Side-chain replacements in a minibinder against a FlgM domain-containing protein

The target is anti-sigma-28 factor FlgM C-terminal domain-containing protein.

Target sequence: MIYQHRKENAMAKLTIEDASRIAKETFKDSIPHIENSLNDVLKDSPIDIEVKQAILNSVIAGHKFSVDTTVALLAQLVNALQD

Starting binder sequence: MSKEEKLILKLLAKAMKKTADTKKKNGKVSEDDIIKIAKELRDEFEEIAGKEEPVTPFQLFRAFSFFYNSVRFFSAFPAEQLEALAEKLEKFLN

Modelled complex:
């Protein structure tokens, strides 16, 4: 969506603001998948619910870092390839 | 450029192509498509990198996560743009 709000027939380089927006959308869109996958792994575990929540929070924080760094890298790669 | 860096870039070019092909075939790239493509790329990473040293489960998880995020990122691009980017990246690697 955010990418589509720019002029569709222009092949502009990605700005820092574009990368940030894409990272936020990527993170938001992936959260249900991460939560479902982790809950499936933990559903039969005897681990306390407080520990399960701490694991989920830690995985989500790590995922945010991974999304942010991946999007920043890919935006730089795409821009370099368009030169 | 290290062997690992070159492998990752080659697999990113494949990610662009696979994402573009999926867009052309299905009209969009679904969550199931993203997961499927990411698994294929992770498996290829393990096959090639595993010739040098065994790939640990942690490394496989990180590879999947990287390719999943990459395919999702590429899903926002027109298929033709992805094809052009993949060709440029492959040329750079040769």
């Amino acid at each position: 969506m955010i990418y589509q709000h720019r002029k569709e027939n222009a092949m502009a380089k990605l700005t820092i603001e574009d990368a940030s927006r894409i990272a936020k959308e990527t993170f938001k869109d992936s959260i249900p998948h991460i939560e479902n996958s982790l809950n499936d792994v933990l559903k039969d575990s005897p681990i306390d619910i407080e520990v399960k929540q701490a694991i989920l929070n830690s995985v989500i924080a790590g995922h945010k870092f991974s999304v942010d760094t991946t999007v920043a890298l890919l935006a730089q790669l795409v821009n370099a390839l368009q030169d | 450029m290290s062997k690992e860096e070159k492998l990752i870039l080659k697999l990113l070019a494949k990610a662009m192509k696979k994402t573009a092909d999926t867009k052309k075939k299905n009209g969009k790239v679904s969550e199931d498509d993203i997961i499927k493509i990411a698994k294929e790329l992770r498996d290829e990473f393990e096959e090639i990198a595993g010739k040098e040293e065994p790939v640990t489960p942690f490394q496989l998880f990180r590879a999947f996560s990287f390719f999943y995020n990459s395919v999702r990122f590429f899903s926002a691009f027109p298929a033709e743009q992805l094809e052009a980017l993949a060709e440029k990246l492959e040329k750079f690697l040769n």

All structures and changes in binding described here are computational predictions, with none measured in the laboratory.

(1) Ala76→Trp, in binder helix 3, seems not to matter for predicted binding. Alanine only grazes target Tyr3, whereas tryptophan lies against target Ile22 and Glu25. The added contact brings no evident benefit, and the starting design remains the reference, the best design so far.

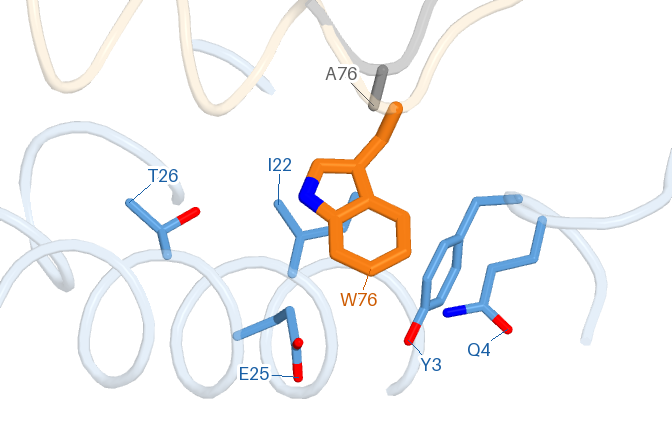
Ala76→Trp near target Tyr3, Ile22 and Glu25, with the old side chain gray, the new one orange and target residues blue. Each close-up shows one of several predicted models, with close polar atoms joined by dashes; some don't hold up in repeat predictions, and the text doesn't count them.

(2) After Leu12→Arg in helix 1 and Ala76→Tyr, predicted binding is tentatively reduced. The mutant cannot be placed reliably on the target and is dropped. Leu12 normally rests on target Leu74, where a charge is probably unwelcome, although the two replacements are not tested separately.

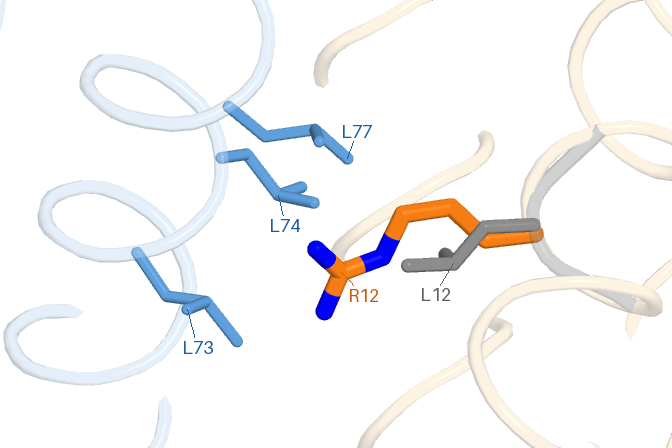
Leu12→Arg, superimposed on the reference pose, near target Leu73, Leu74 and Leu77.

(3) Following Ser65→Glu in helix 3, predicted affinity increases. Serine scarcely reaches target Ser66, while the longer glutamate hydrogen-bonds to both target His63 and Ser66, a plausible source of the gain. Binder Phe61 also picks up target Ile34, and binder Phe66 loses target Leu73. This mutant becomes the reference.

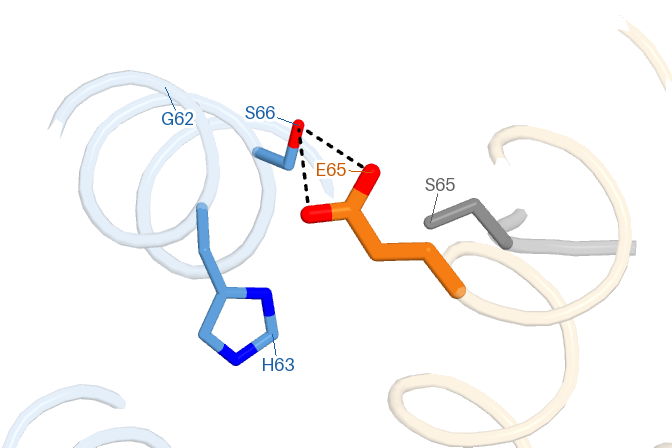
Ser65→Glu with target Gly62, His63 and Ser66.

(4) Glu31→Ile, in helix 2, seems to help predicted binding. Glutamate's hydrogen bond to target His33 gives way to packing against target His33 and Asp29. Removing a negative charge near that aspartate may relieve repulsion, and binder Arg72 gains a salt bridge to target Glu25. Ile31 is kept.

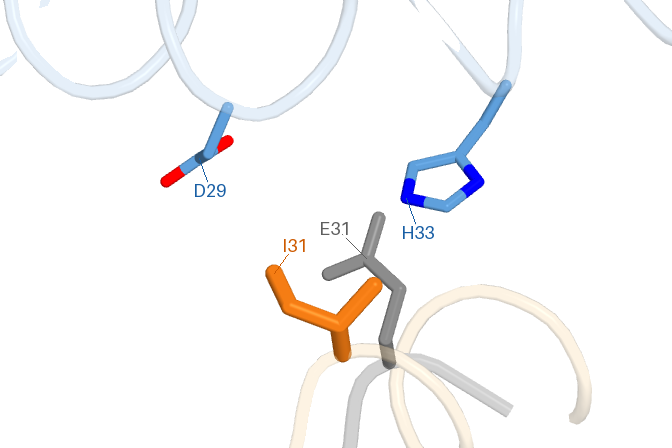
Glu31→Ile with target Asp29 and His33.

(5) After Glu65→Gln, computed binding is tentatively unchanged. Glutamine preserves the packing on target Ile34 and His63 and the hydrogen bond to the histidine, but loses the bond to target Ser66. Neither that bond nor the charge appears essential. The reference keeps Glu65.

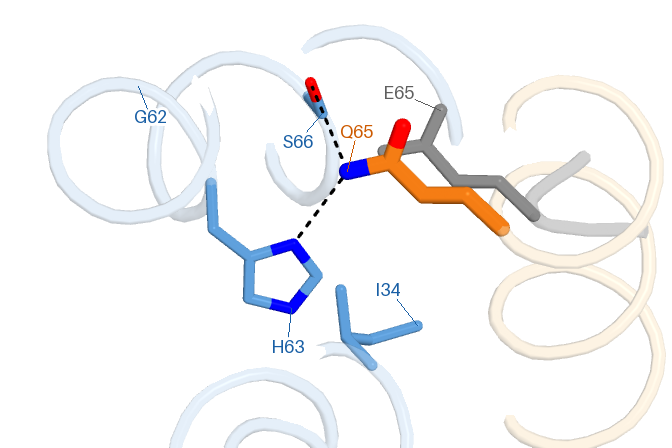
Glu65→Gln with target Ile34, His63 and Ser66.

(6) Following Arg72→Tyr in helix 3, predicted affinity is maintained. Arginine forms salt bridges with target Glu25 and Asp29 and lies along target Thr26. Tyrosine covers the same residues and hydrogen-bonds to the aspartate, which may offset the lost charge pairing. Arg72 stays.

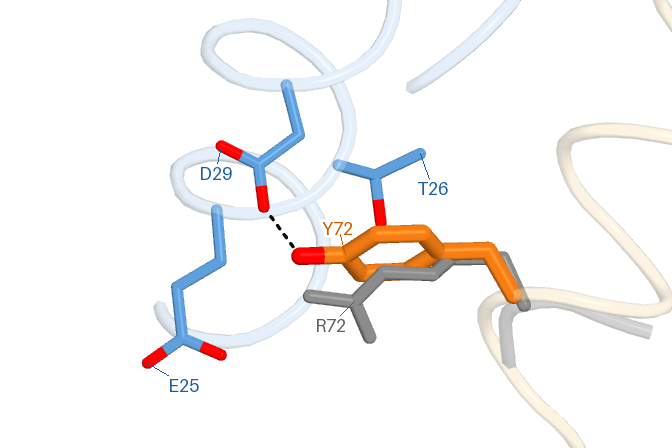
Arg72→Tyr with target Glu25, Thr26 and Asp29.

(7) Glu65→Ser, with Gln81→Glu in helix 4, seems to hurt predicted binding greatly. Binder position 81 touches target Met11 either way, but serine gives up the hydrogen bonds to target His63 and Ser66, and binder Phe61 loses target Ile34, Ser37 and Val59. Mutant 3 points to the reversion as the likelier cause. Neither replacement is kept.

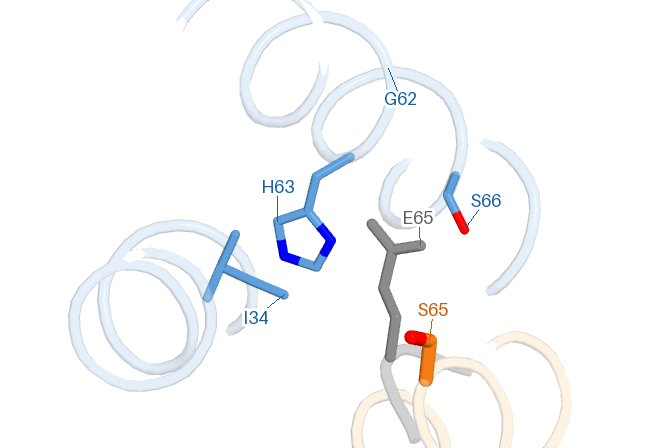
Glu65→Ser with target Ile34, His63 and Ser66.

(8) After Leu60→Lys in helix 3, modelled binding is tentatively improved. Neither side chain touches the target consistently, so direct contacts do not explain the result. Elsewhere, binder Arg72 and Ala76 gain packing on target Glu25 and Ile22, respectively. Lys60 joins the reference.

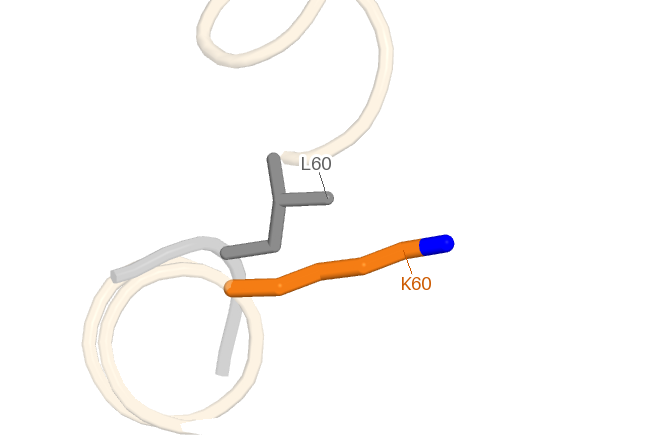
Leu60→Lys, with no target residue near enough to draw.

(9) Following Ile35→Val in helix 2 and Leu89→Tyr in helix 4, predicted affinity increases. Valine retains the contact with target His33, while tyrosine spans target Leu77 and Leu81, where the reference leucine meets only the latter. Binder Phe64 and Phe77 also gain target His33 and Met11, respectively. Broader packing may be responsible, but neither replacement can be credited alone. Both are carried forward.

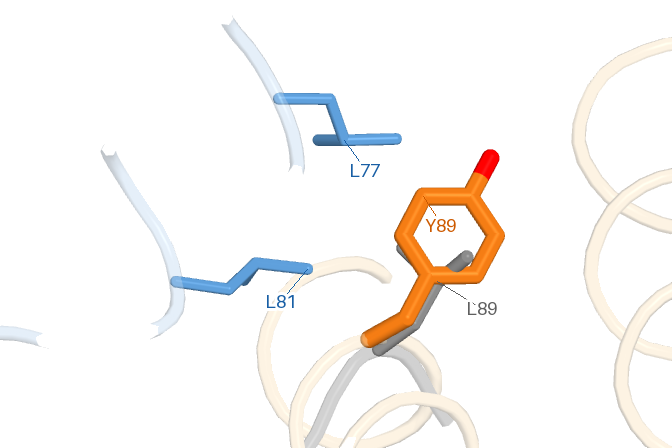
Leu89→Tyr with target Leu77 and Leu81.

(10) Arg42→Tyr, in helix 2, seems to hurt predicted binding severely. Arginine merely brushes target Ser37, and tyrosine makes no lasting contact. However, binder Phe61 loses target Val41 and binder Phe64 loses target His33, suggesting an indirect disturbance of helix 3. Arg42 is retained.

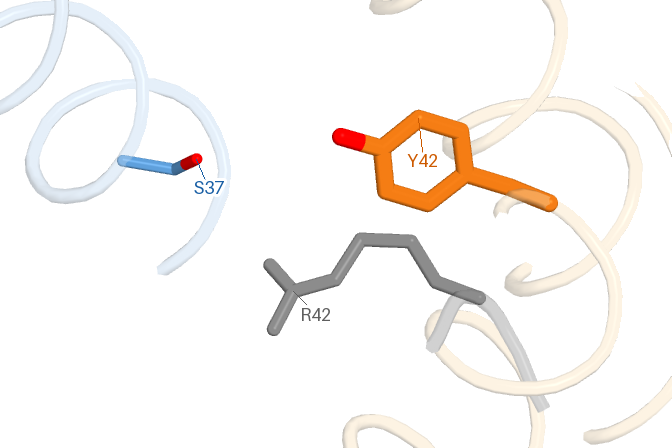
Arg42→Tyr with target Ser37.

(11) After Glu65→Tyr and Ser70→Leu, both in helix 3, computed binding appears sharply reduced. No dependable complex emerges, so the cause is uncertain. Tyrosine may not fit where glutamate bonds to target His63 and Ser66, or leucine may crowd target Thr70 and Leu74, which serine only skims. The reference stands.

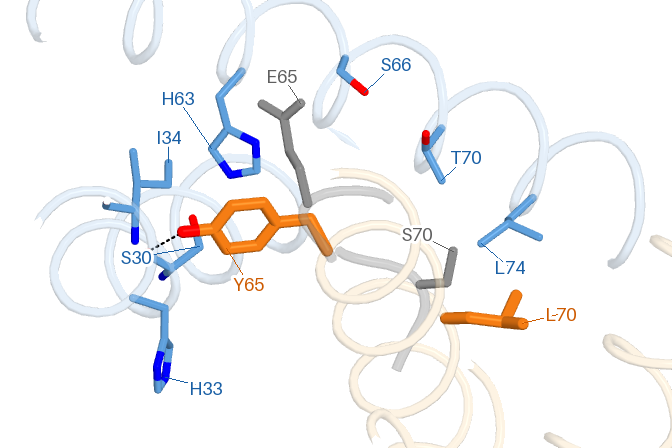
Glu65→Tyr and Ser70→Leu with target His63, Ser66, Thr70 and Leu74.

(12) Following Pro57→Leu in helix 3 and Lys88→Phe in helix 4, predicted affinity decreases steeply. In the reference, the proline lightly touches target Val41 and the lysine lies against target Leu81. The mutant's placement is too uncertain for contacts to explain the loss, and it is set aside.

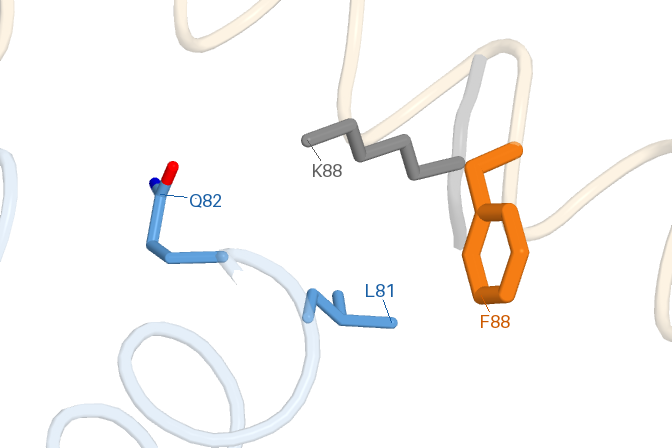
Lys88→Phe, superimposed on the reference pose, near target Leu81 and Gln82.

(13) Arg72→Ala with Tyr89→Phe seems to hurt predicted binding. Phenylalanine still covers target Leu77 and Leu81. Alanine keeps target Thr26 but forfeits the salt bridges to target Glu25 and Asp29, and binder Tyr68 loses its hydrogen bonds to that aspartate. These polar losses are a plausible cause, although neither replacement is isolated. Both are discarded.

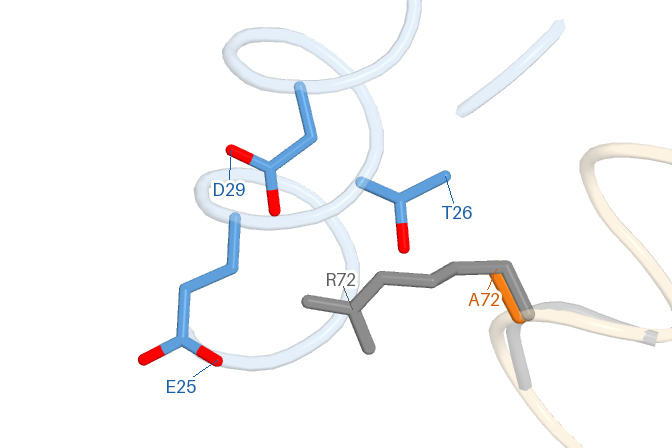
Arg72→Ala with target Glu25, Thr26 and Asp29.

(14) After Asn69→Tyr in helix 3, modelled binding is tentatively unchanged. Tyrosine keeps asparagine's contacts with target Val67 and Thr70, adds target Thr26, Ile34 and Ser66, and hydrogen-bonds to target His63. Binder Glu65 meanwhile loses its bonds to target His63 and Ser66, so gains and losses may cancel. Asn69 stays.

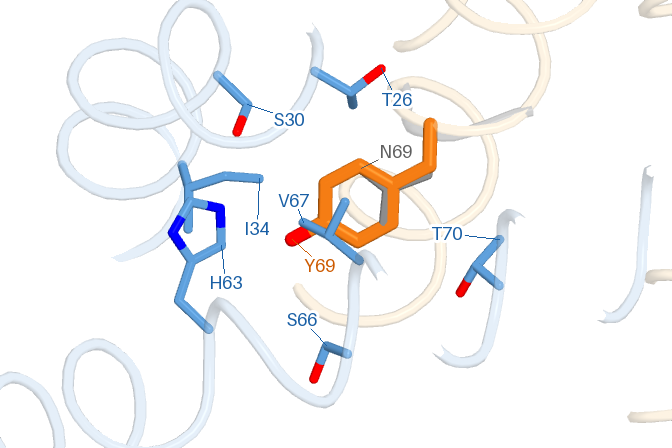
Asn69→Tyr with target Thr26, Ile34, His63, Ser66, Val67 and Thr70.

(15) Following Arg72→His and Phe73→Arg in helix 3, predicted affinity decreases greatly. No reliable arrangement is found, and the reference is retained. Histidine is unlikely to sustain arginine's salt bridges, and the new arginine would bring charge into the nonpolar patch that Phe73 occupies, formed by target Leu14, Ile22, Val71, Leu74, Ala75 and Val78. Either could contribute.

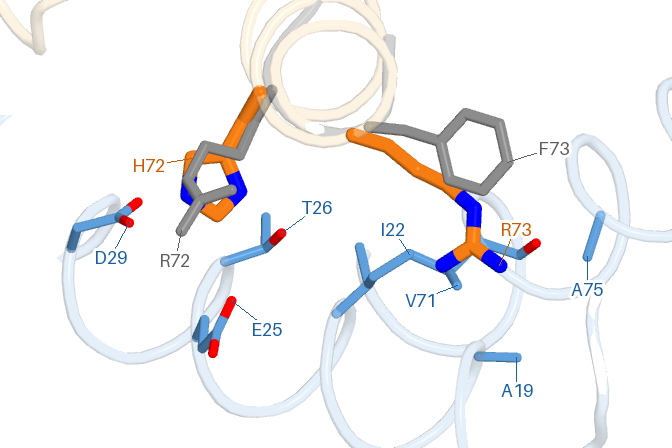
Arg72→His and Phe73→Arg, superimposed on the reference pose, near target Ile22, Glu25, Asp29 and Val71.

(16) Phe73→Ile seems to hurt predicted binding severely. Isoleucine keeps target Ile22, Val71 and Leu74 and adds target Thr70, but no longer reaches target Leu14, Ala75 or Val78. Hydrophobicity alone appears insufficient, and the patch probably needs the ring's size and shape. Phe73 is retained.

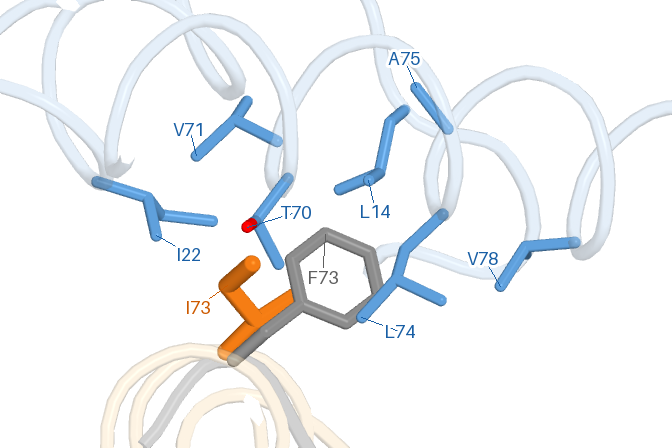
Phe73→Ile with target Leu14, Ile22, Val71, Leu74, Ala75 and Val78.

The best design is mutant 9, which carries Glu31→Ile, Ile35→Val, Leu60→Lys, Ser65→Glu and Leu89→Tyr. Its interface is modelled with confidence, and its predicted binding is far better than that of the starting design.

Final binder sequence: MSKEEKLILKLLAKAMKKTADTKKKNGKVSIDDIVKIAKELRDEFEEIAGKEEPVTPFQKFRAFEFFYNSVRFFSAFPAEQLEALAEKYEKFLN

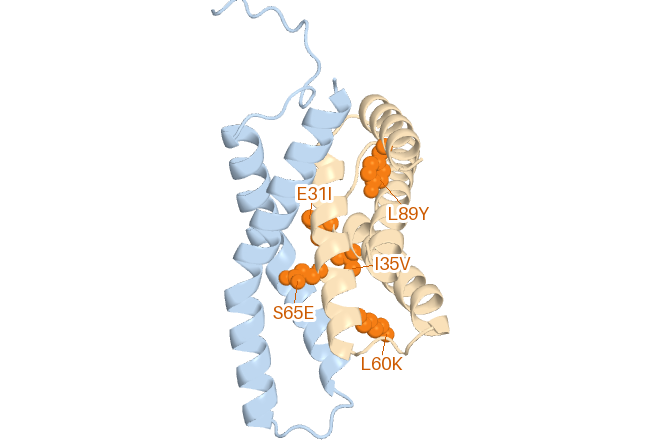
The final complex, with the target pale blue, the binder pale orange and side chains that differ from the start as orange spheres.

The predictions favor a binder whose helix 3 carries most of the interface. Phe73 fills the target's hydrophobic patch, while binder Phe61 and Phe64 cover the area around target Ile34. Binder position 65 is best served by a polar side chain long enough to hydrogen-bond to target His63, either glutamate or glutamine. Position 72 suits a long hydrogen-bond donor, arginine or tyrosine, facing target Glu25 and Asp29. Around this core, the predictions prefer isoleucine to glutamate at binder position 31, lysine to leucine at 60, and Val35 together with Tyr89, whose ring lies over target Leu77 and Leu81.

They argue against isoleucine at binder position 73, serine at 65 and tyrosine at 42, even though the last hardly meets the target. Paired replacements also caution, less conclusively, against charge at 12 or 73, alanine at 72, and the combinations of Tyr65 with Leu70 and Leu57 with Phe88. Larger aromatic side chains at 69 or 76 can add contacts without improving predicted binding.